# Fitting a minibinder to a (2Fe-2S) ferredoxin domain-containing protein

The starting design is an 82-residue minibinder that lays a sheet and a helix against its target, a (2Fe-2S) ferredoxin domain-containing protein.

Target sequence: MKRVKADWSEVVLVCRKCSKKLDGGFGEDGDQKLAKALRQAIGAKGKGRKACAAVIEVDCLDVCPKGAVVAVRASAPKDWAVVPRGASMKSVTRSLGLSEV

Starting binder: SLEERAKERIADIVFRLVEENLDKKVLEVEVDGDVIIRMFRIRDVWFLEVKLKGYVFDVVAIREDDELLIGVTLVSKEGENQ

The predicted pose of the binder on its target:
């Protein structure tokens, strides 16, 4: 097995399986996957030069709710968010303890 | 920098720990007498908390095929807010 270094400043994991089943559901037009909408919401400038969270899709997190996508901040792995279709990025970032830009 | 050297050491420890304990879903160990690691795994994702010399690091490891992607983030010094 080969080690690969990742330069993440903070990590949010999003279930890829849930995202595929929902097939979009987020953003202004309702056609973005959660990971993309979330990257846009928390990307760019915070205090400090690299205070952005990385949003990473992983294959499965063993929870697959209907009509929703599971997300978790890696630093709080017991506090999973179940994000229903159409949720605003304000509500999602609040649930995950993140700040919008 | 001291932070980057600590992150490299932590990544090496985590890589070996995960590789040597692939059959485990939960692990709590002390390494080198001063590094405390708590780990749990969900499928191909490992969540680890590493405490070293009063610092806390969050580590996530993700297996993709024959590669283990390891990211180390300094959270804080214990008892500090920055």
């Amino acid at each position: 097995m080969k080690r690969v270094k990742a330069d993440w400043s903070e990590v949010v994991l999003v279930c890829r399986k849930c995202s595929k089943k929902l097939d979009g559901g987020f953003g202004e037009d309702g056609d973005q996957k959660l990971a993309k909408a979330l990257r846009q919401a928390i990307g760019a400038k915070g205090k400090g030069r690299k205070a952005c969270a990385a949003v990473i899709e992983v294959d499965c997190l063993d929870v697959c709710p209907k009509g929703a996508v599971v997300a978790v901040r890696a630093s709080a792995p017991k506090d999973w968010a179940v994000v229903p279709r159409g949720a605003s990025m304000k509500s999602v970032t609040r649930s995950l303890g993140l700040s919008e830009v | 920098s001291l932070e980057e050297r600590a992150k490299e050491r932590i990544a090496d420890i985590v890589f070996r720990l995960v590789e040597e304990n692939l059959d485990k879903k939960v692990l709590e160990v002390e390494v080198d007498g001063d590094v405390i690691i708590r780990m749990f795994r969900i499928r191909d994702v490992w969540f680890l908390e590493v405490k070293l010399k009063g610092y806390v690091f969050d580590v996530v490891a993700i297996r993709e095929d024959d590669e283990l992607l390891i990211g180390v983030t300094l959270v804080s010094k214990e008892g500090e807010n920055q």

Binder strand 5 pairs with the target's N-terminal segment through backbone hydrogen bonds, while F15 on binder helix 1 covers target M1, K2 and R3. Strands 2 to 4 meet a largely hydrophobic surface that includes target L13, V58, P77 and W80.

All structures and outcomes here are computed predictions, not laboratory measurements. Each mutant is made from, and compared with, the best design so far, called the template. Substitutions are always in the binder.

## The sheet and an adjoining loop

Under E64→L, E67→D and G71→M, interaction with the target is predicted to be strongly favoured. Binder L64 reaches target I56, and M71 lies against target V11 and A74, where glycine offers no side chain; D67 keeps the contact with target V4. Added hydrophobic burial is a plausible cause, though the credit cannot be divided. This mutant becomes the template.

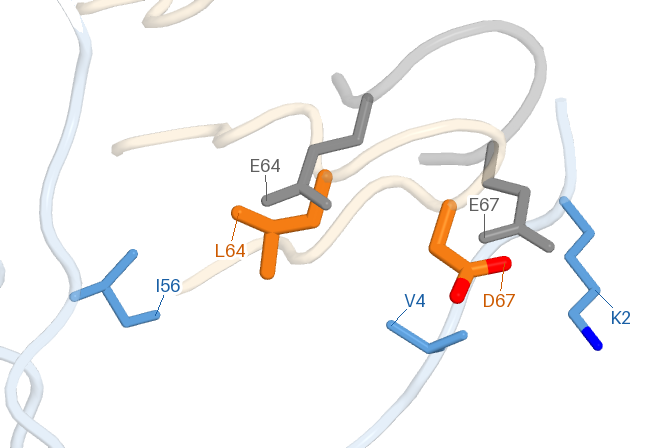
E67→D and E64→L near target K2, V4 and I56, with old side chains gray, new ones orange and target residues blue. Only one of the repeated predictions is pictured each time, with dashes for its possible hydrogen bonds; the text follows the consensus of the predictions, so the two can differ.

With R43→V, D67→L and L68→I, the binder is expected to bind less avidly. Valine gives up the loop's salt bridge to target D62, while L67 adds contact with target K2 and I68 preserves the strand pairing. The loop's looser hold may contribute, but no substitution is isolated.

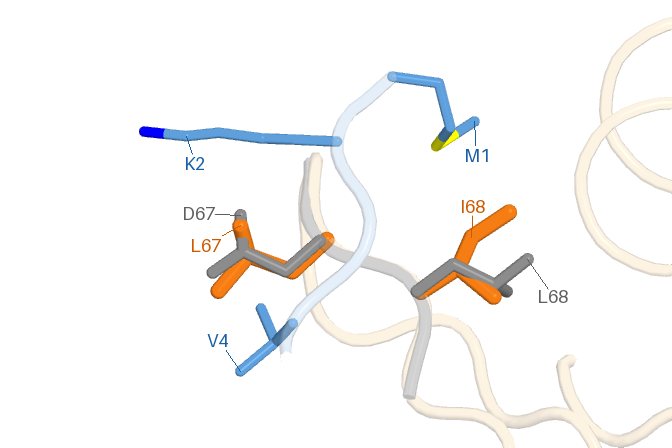
L68→I and D67→L beside target M1, K2 and V4.

L64→Y yields a binder predicted to grip less firmly than the template. Leucine on strand 4 nestles against target I56, whereas tyrosine only grazes it, suggesting that this spot suits an aliphatic side chain better than a polar ring.

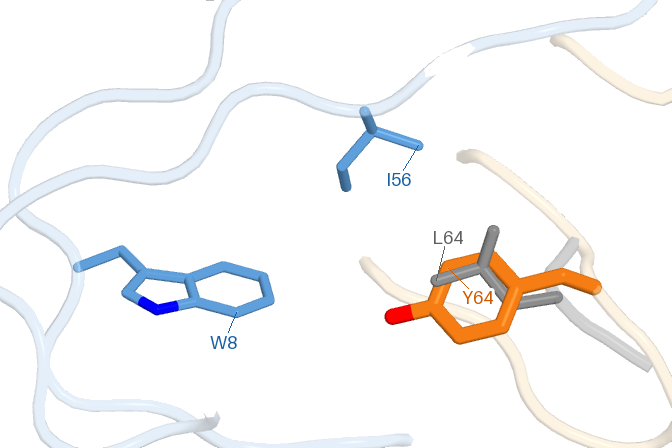
L64→Y with target W8 and I56.

M71→H is predicted to make a better binder. Histidine on strand 5 keeps target A74, trades target V11 for E10 and hydrogen-bonds to target S75; binder E19 also gains a bond to the backbone of target M1. A polar ring seems well matched to this partly polar rim. The mutant becomes the template.

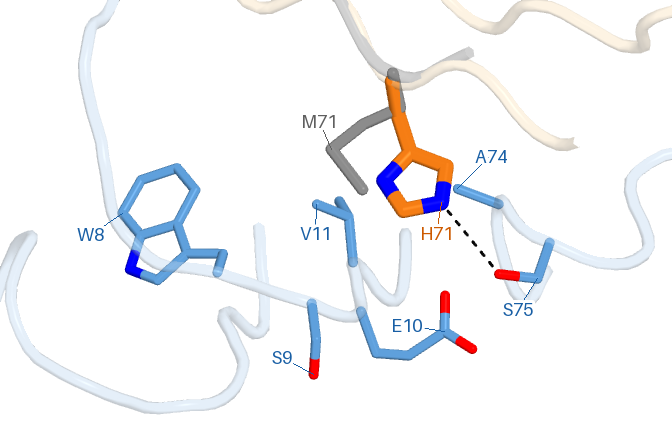
M71→H among target E10, V11, A74 and S75.

For T73→K, the computed consequence for complex formation is a loss. Threonine rests on target S75, which lysine scarcely reaches, and nearby binder H71 loses its contact with target E10 and its bond to S75. The longer side chain may unsettle its neighbour.

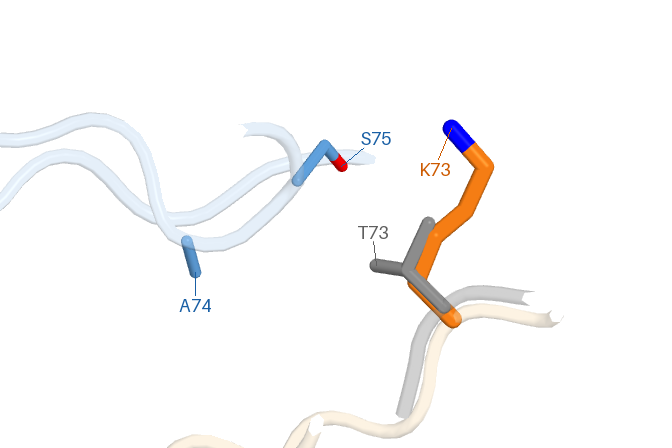
T73→K beside target A74 and S75.

Under I62→W, L64→Q and L69→V, the modelled interaction is strongly disfavoured. Tryptophan extends from target L13 to V11 and I56, but glutamine nearly releases I56, and valine exchanges target V4, W8 and V11 for A6. Crowding at one position and thinner packing at the others could both contribute.

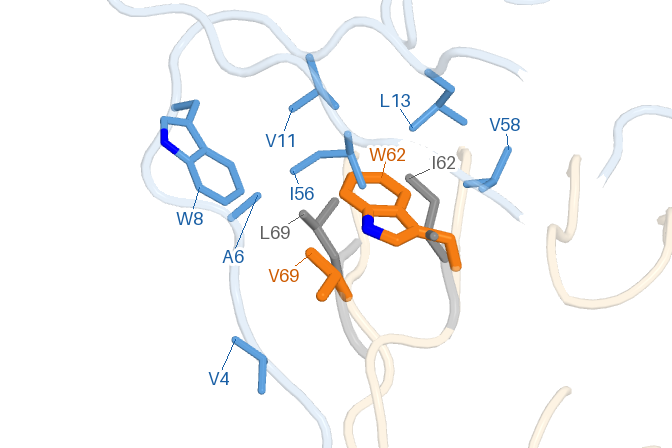
I62→W and L69→V with target V4, W8, V11, L13 and I56.

With V60→Y, the binder is expected to bind far less avidly. Valine on strand 4 fits among target L13, A74 and P77, and the mutant cannot be placed reliably on the target. There is probably too little room for tyrosine.

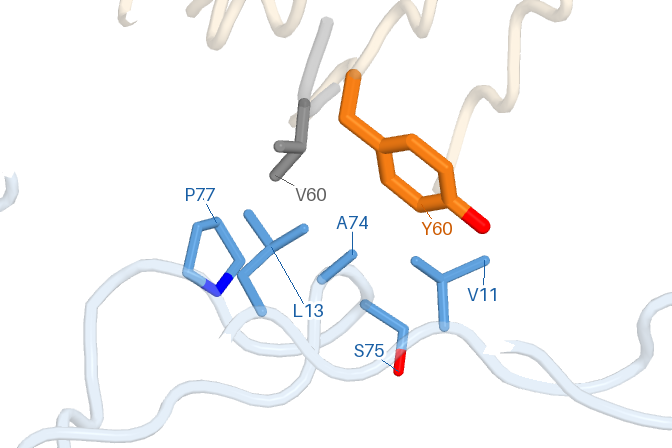
V60→Y near target L13, A74 and P77.

## Around the target's N-terminus

V18→K yields a binder predicted to grip about as firmly as the template, which is retained whenever a mutant ties. Valine on helix 1 only brushes target M1, and lysine finds no lasting partner. Binder E19 and R63 also let go of M1, apparently at little cost.

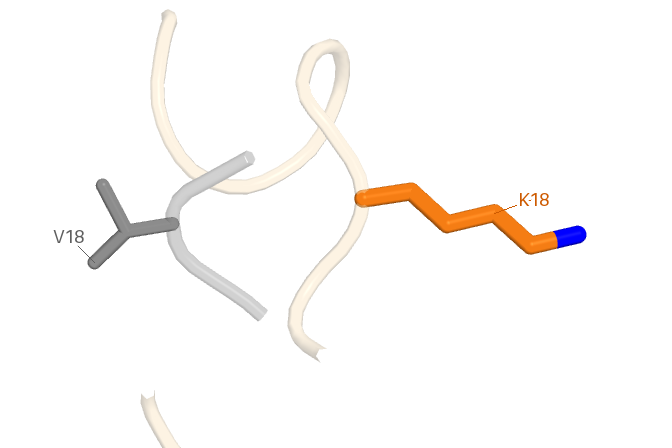
V18→K, with the old binder laid onto the new pose and no target residue close enough to draw.

L68→Y is predicted to be on par with the template. Tyrosine adds contact with target M1, although some neighbouring contacts disappear. The hydrogen bonds to target K2 and V4 persist; they use the backbone, which may explain the tolerance for another side chain.

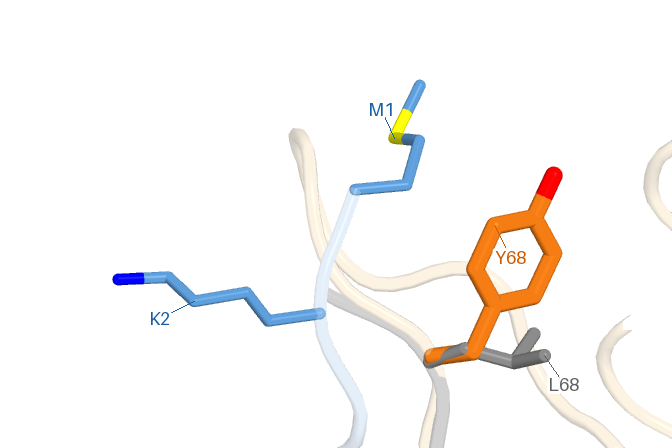
L68→Y beside target M1 and K2.

## The sheet face and its margins

For D58→N, L69→I and H71→F, the computed effect on complex formation is negligible. Asparagine stays against target P77 but forfeits the salt bridge to target K78, and isoleucine swaps target V11 for I56. Phenylalanine spreads onto target S9 and V11 but cannot hydrogen-bond to S75. Gains and losses may cancel.

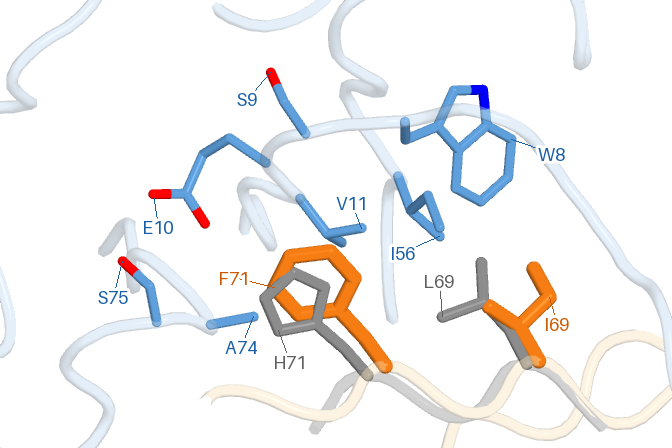
H71→F and L69→I among target W8, E10, V11, I56 and S75.

Under V45→W, I62→E and L64→I, interaction is predicted to be strongly disfavoured. The original side chains cover target L13, V58 and I56, and no dependable arrangement emerges for the mutant. Both extra bulk and a buried charge could disrupt this hydrophobic patch.

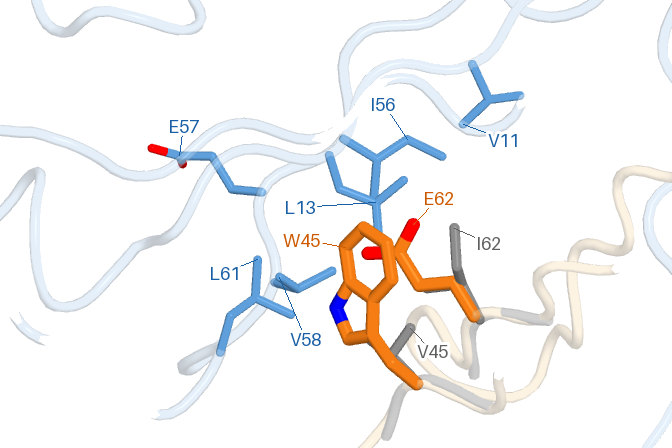
V45→W and I62→E laid onto the template's pose, near target L13, I56 and V58.

With R43→N, the binder is expected to bind much as before. Arginine touches target D59 and C60 and pairs with D62; asparagine instead hydrogen-bonds to the C60 backbone. The salt bridge therefore seems dispensable, at least when another polar contact replaces it, something the earlier valine's side chain cannot supply.

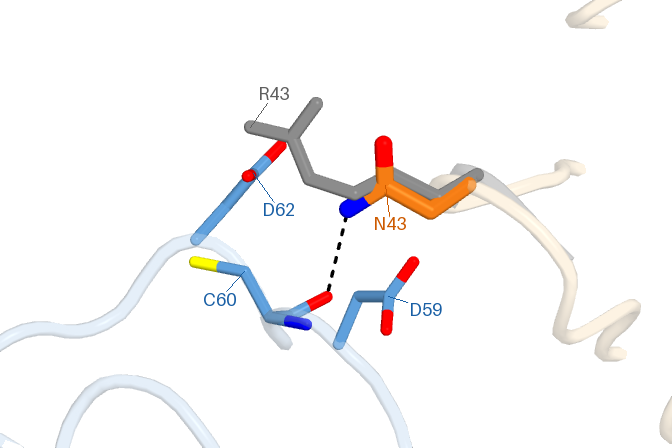
R43→N with target D59, C60 and D62.

F15→K, D58→P and I70→P yield a binder predicted to grip far less firmly, and its position on the target becomes uncertain. In the template, F15 and I70 both meet target R3, while D58 pairs with target K78. Prolines lack a backbone NH and may distort strands 4 and 5, compounding the loss of the aromatic ring.

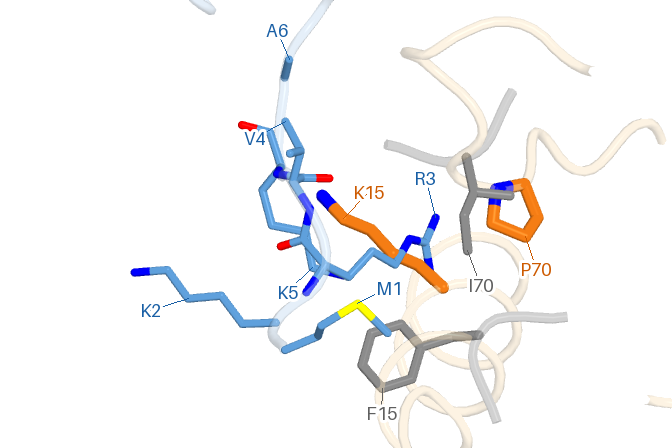
F15→K and I70→P laid onto the template's pose, along target M1 to A6.

R63→V is predicted to bind on a level with the template. Arginine leans on target M1, while valine makes no persistent contact. As with V18→K, this touch on the tip of the target chain appears to matter little.

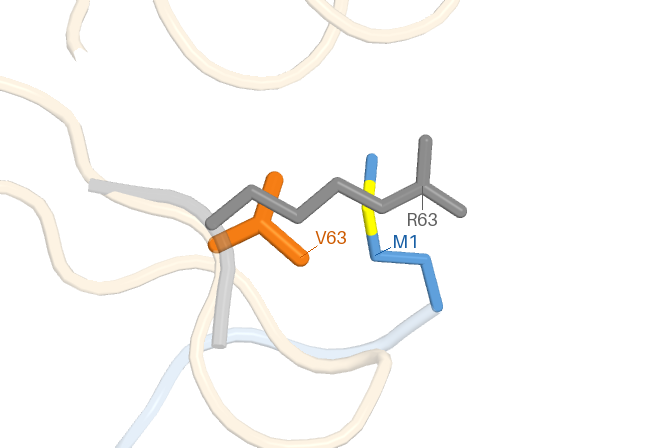
R63→V near target M1.

## Strands 4 and 5 with the flanking helix

For I62→V, the computed consequence for complex formation is a gain. Both residues sit against target L13, and the only other change is that binder D67 leaves target V4, so the contacts do not explain the result. The smaller side chain may simply fit more easily. This mutant becomes the template.

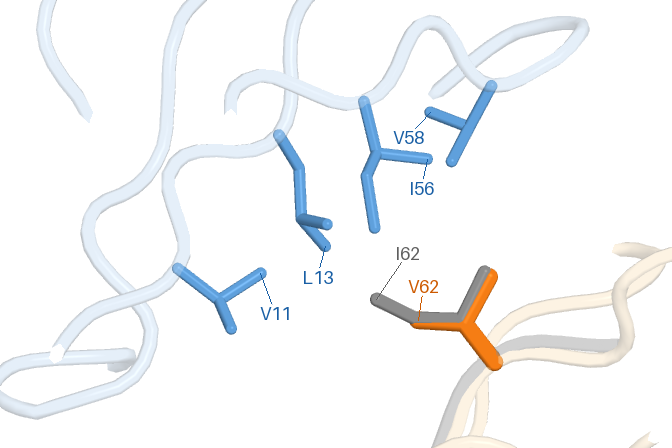
I62→V among target V11, L13, I56 and V58.

Under L22→F, V62→M and H71→T, the modelled interaction is strongly disfavoured. F22, in a binder loop, settles onto target M1, and methionine reaches target V11 as binder L69 loses it. Threonine keeps target A74 but abandons E10 and S75. Bulk at 62 and a shorter reach at 71 are both plausible causes.

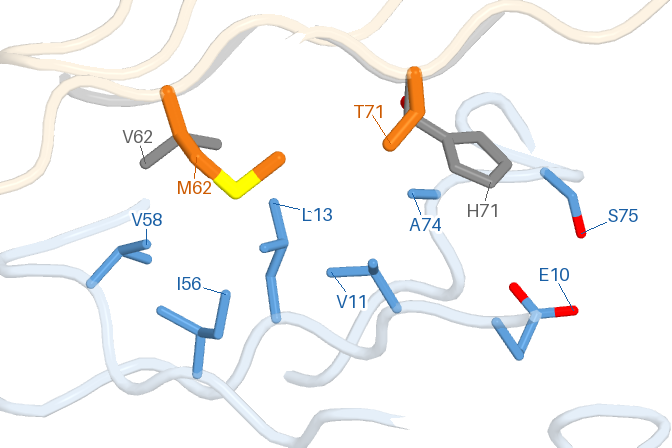
H71→T and V62→M with target E10, V11, L13, A74 and S75.

With E49→D, L64→Q and H71→F, the binder is expected to bind less avidly. Aspartate on strand 3 preserves the salt bridge to target K78. Glutamine again slips from target I56, and phenylalanine again trades the bond to target S75 for broader contact. The result fits a preference for leucine at 64 without isolating it.

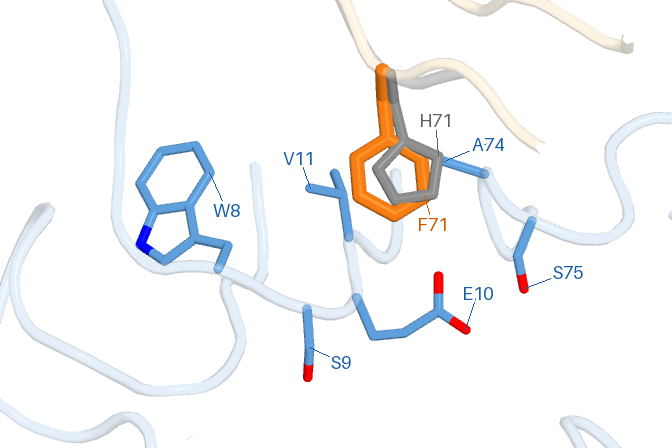
H71→F among target S9, E10, V11, A74 and S75.

F15→W, D67→Y and T73→Q yield a binder predicted to grip less firmly. Tryptophan keeps target R3 and bonds to the M1 backbone, but no longer covers M1 and K2. Tyrosine exchanges a salt bridge with target R49 for contact with K2 and V4. Glutamine stays on target S75, yet binder H71 loses its hydrogen bond there, as with T73→K. Any of these changes may contribute.

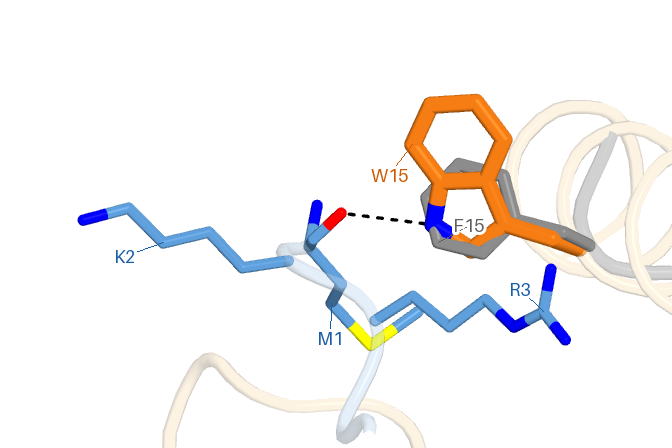
F15→W beside target M1, K2 and R3.

## The whole interface

The best design carries I62→V, E64→L, E67→D and G71→H, and is predicted to bind far better than the starting design.

Final binder: SLEERAKERIADIVFRLVEENLDKKVLEVEVDGDVIIRMFRIRDVWFLEVKLKGYVFDVVAVRLDDDLLIHVTLVSKEGENQ

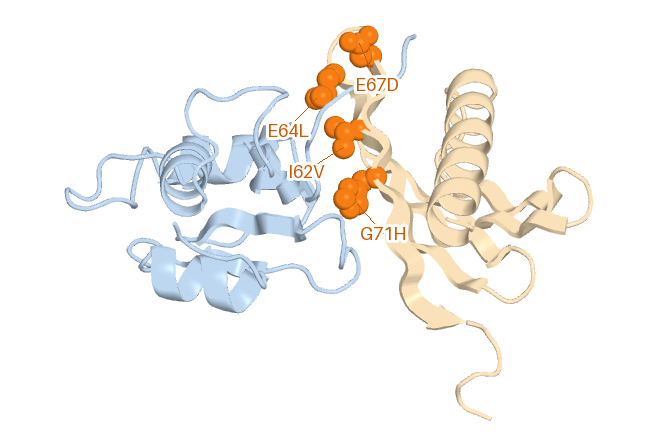
The final complex, with the target pale blue, the binder pale orange and side chains that differ from the start as orange spheres.

The predictions favour a sheet face of modestly sized aliphatic side chains: binder V60 against target A74 and P77, V62 against L13, and L64 against I56. Binder I42, V45, F47 and L69 extend this hydrophobic surface, and F15 covers the target's N-terminus, though none is tested alone. At the rim, they favour a hydrogen-bonding histidine at 71 and a compact threonine at 73, both beside target S75.

The preferred design also keeps backbone pairing through position 68, a polar side chain at 43, and acidic residues at 49 and 58 near target K78. Binder positions 18, 63 and 68 tolerate the single substitutions tried. The predictions argue against tyrosine at 60 or 64 and lysine at 73 and, on the weaker evidence of combined mutants, against bulk or charge at 62, glutamine at 64 and proline within the contacting strands.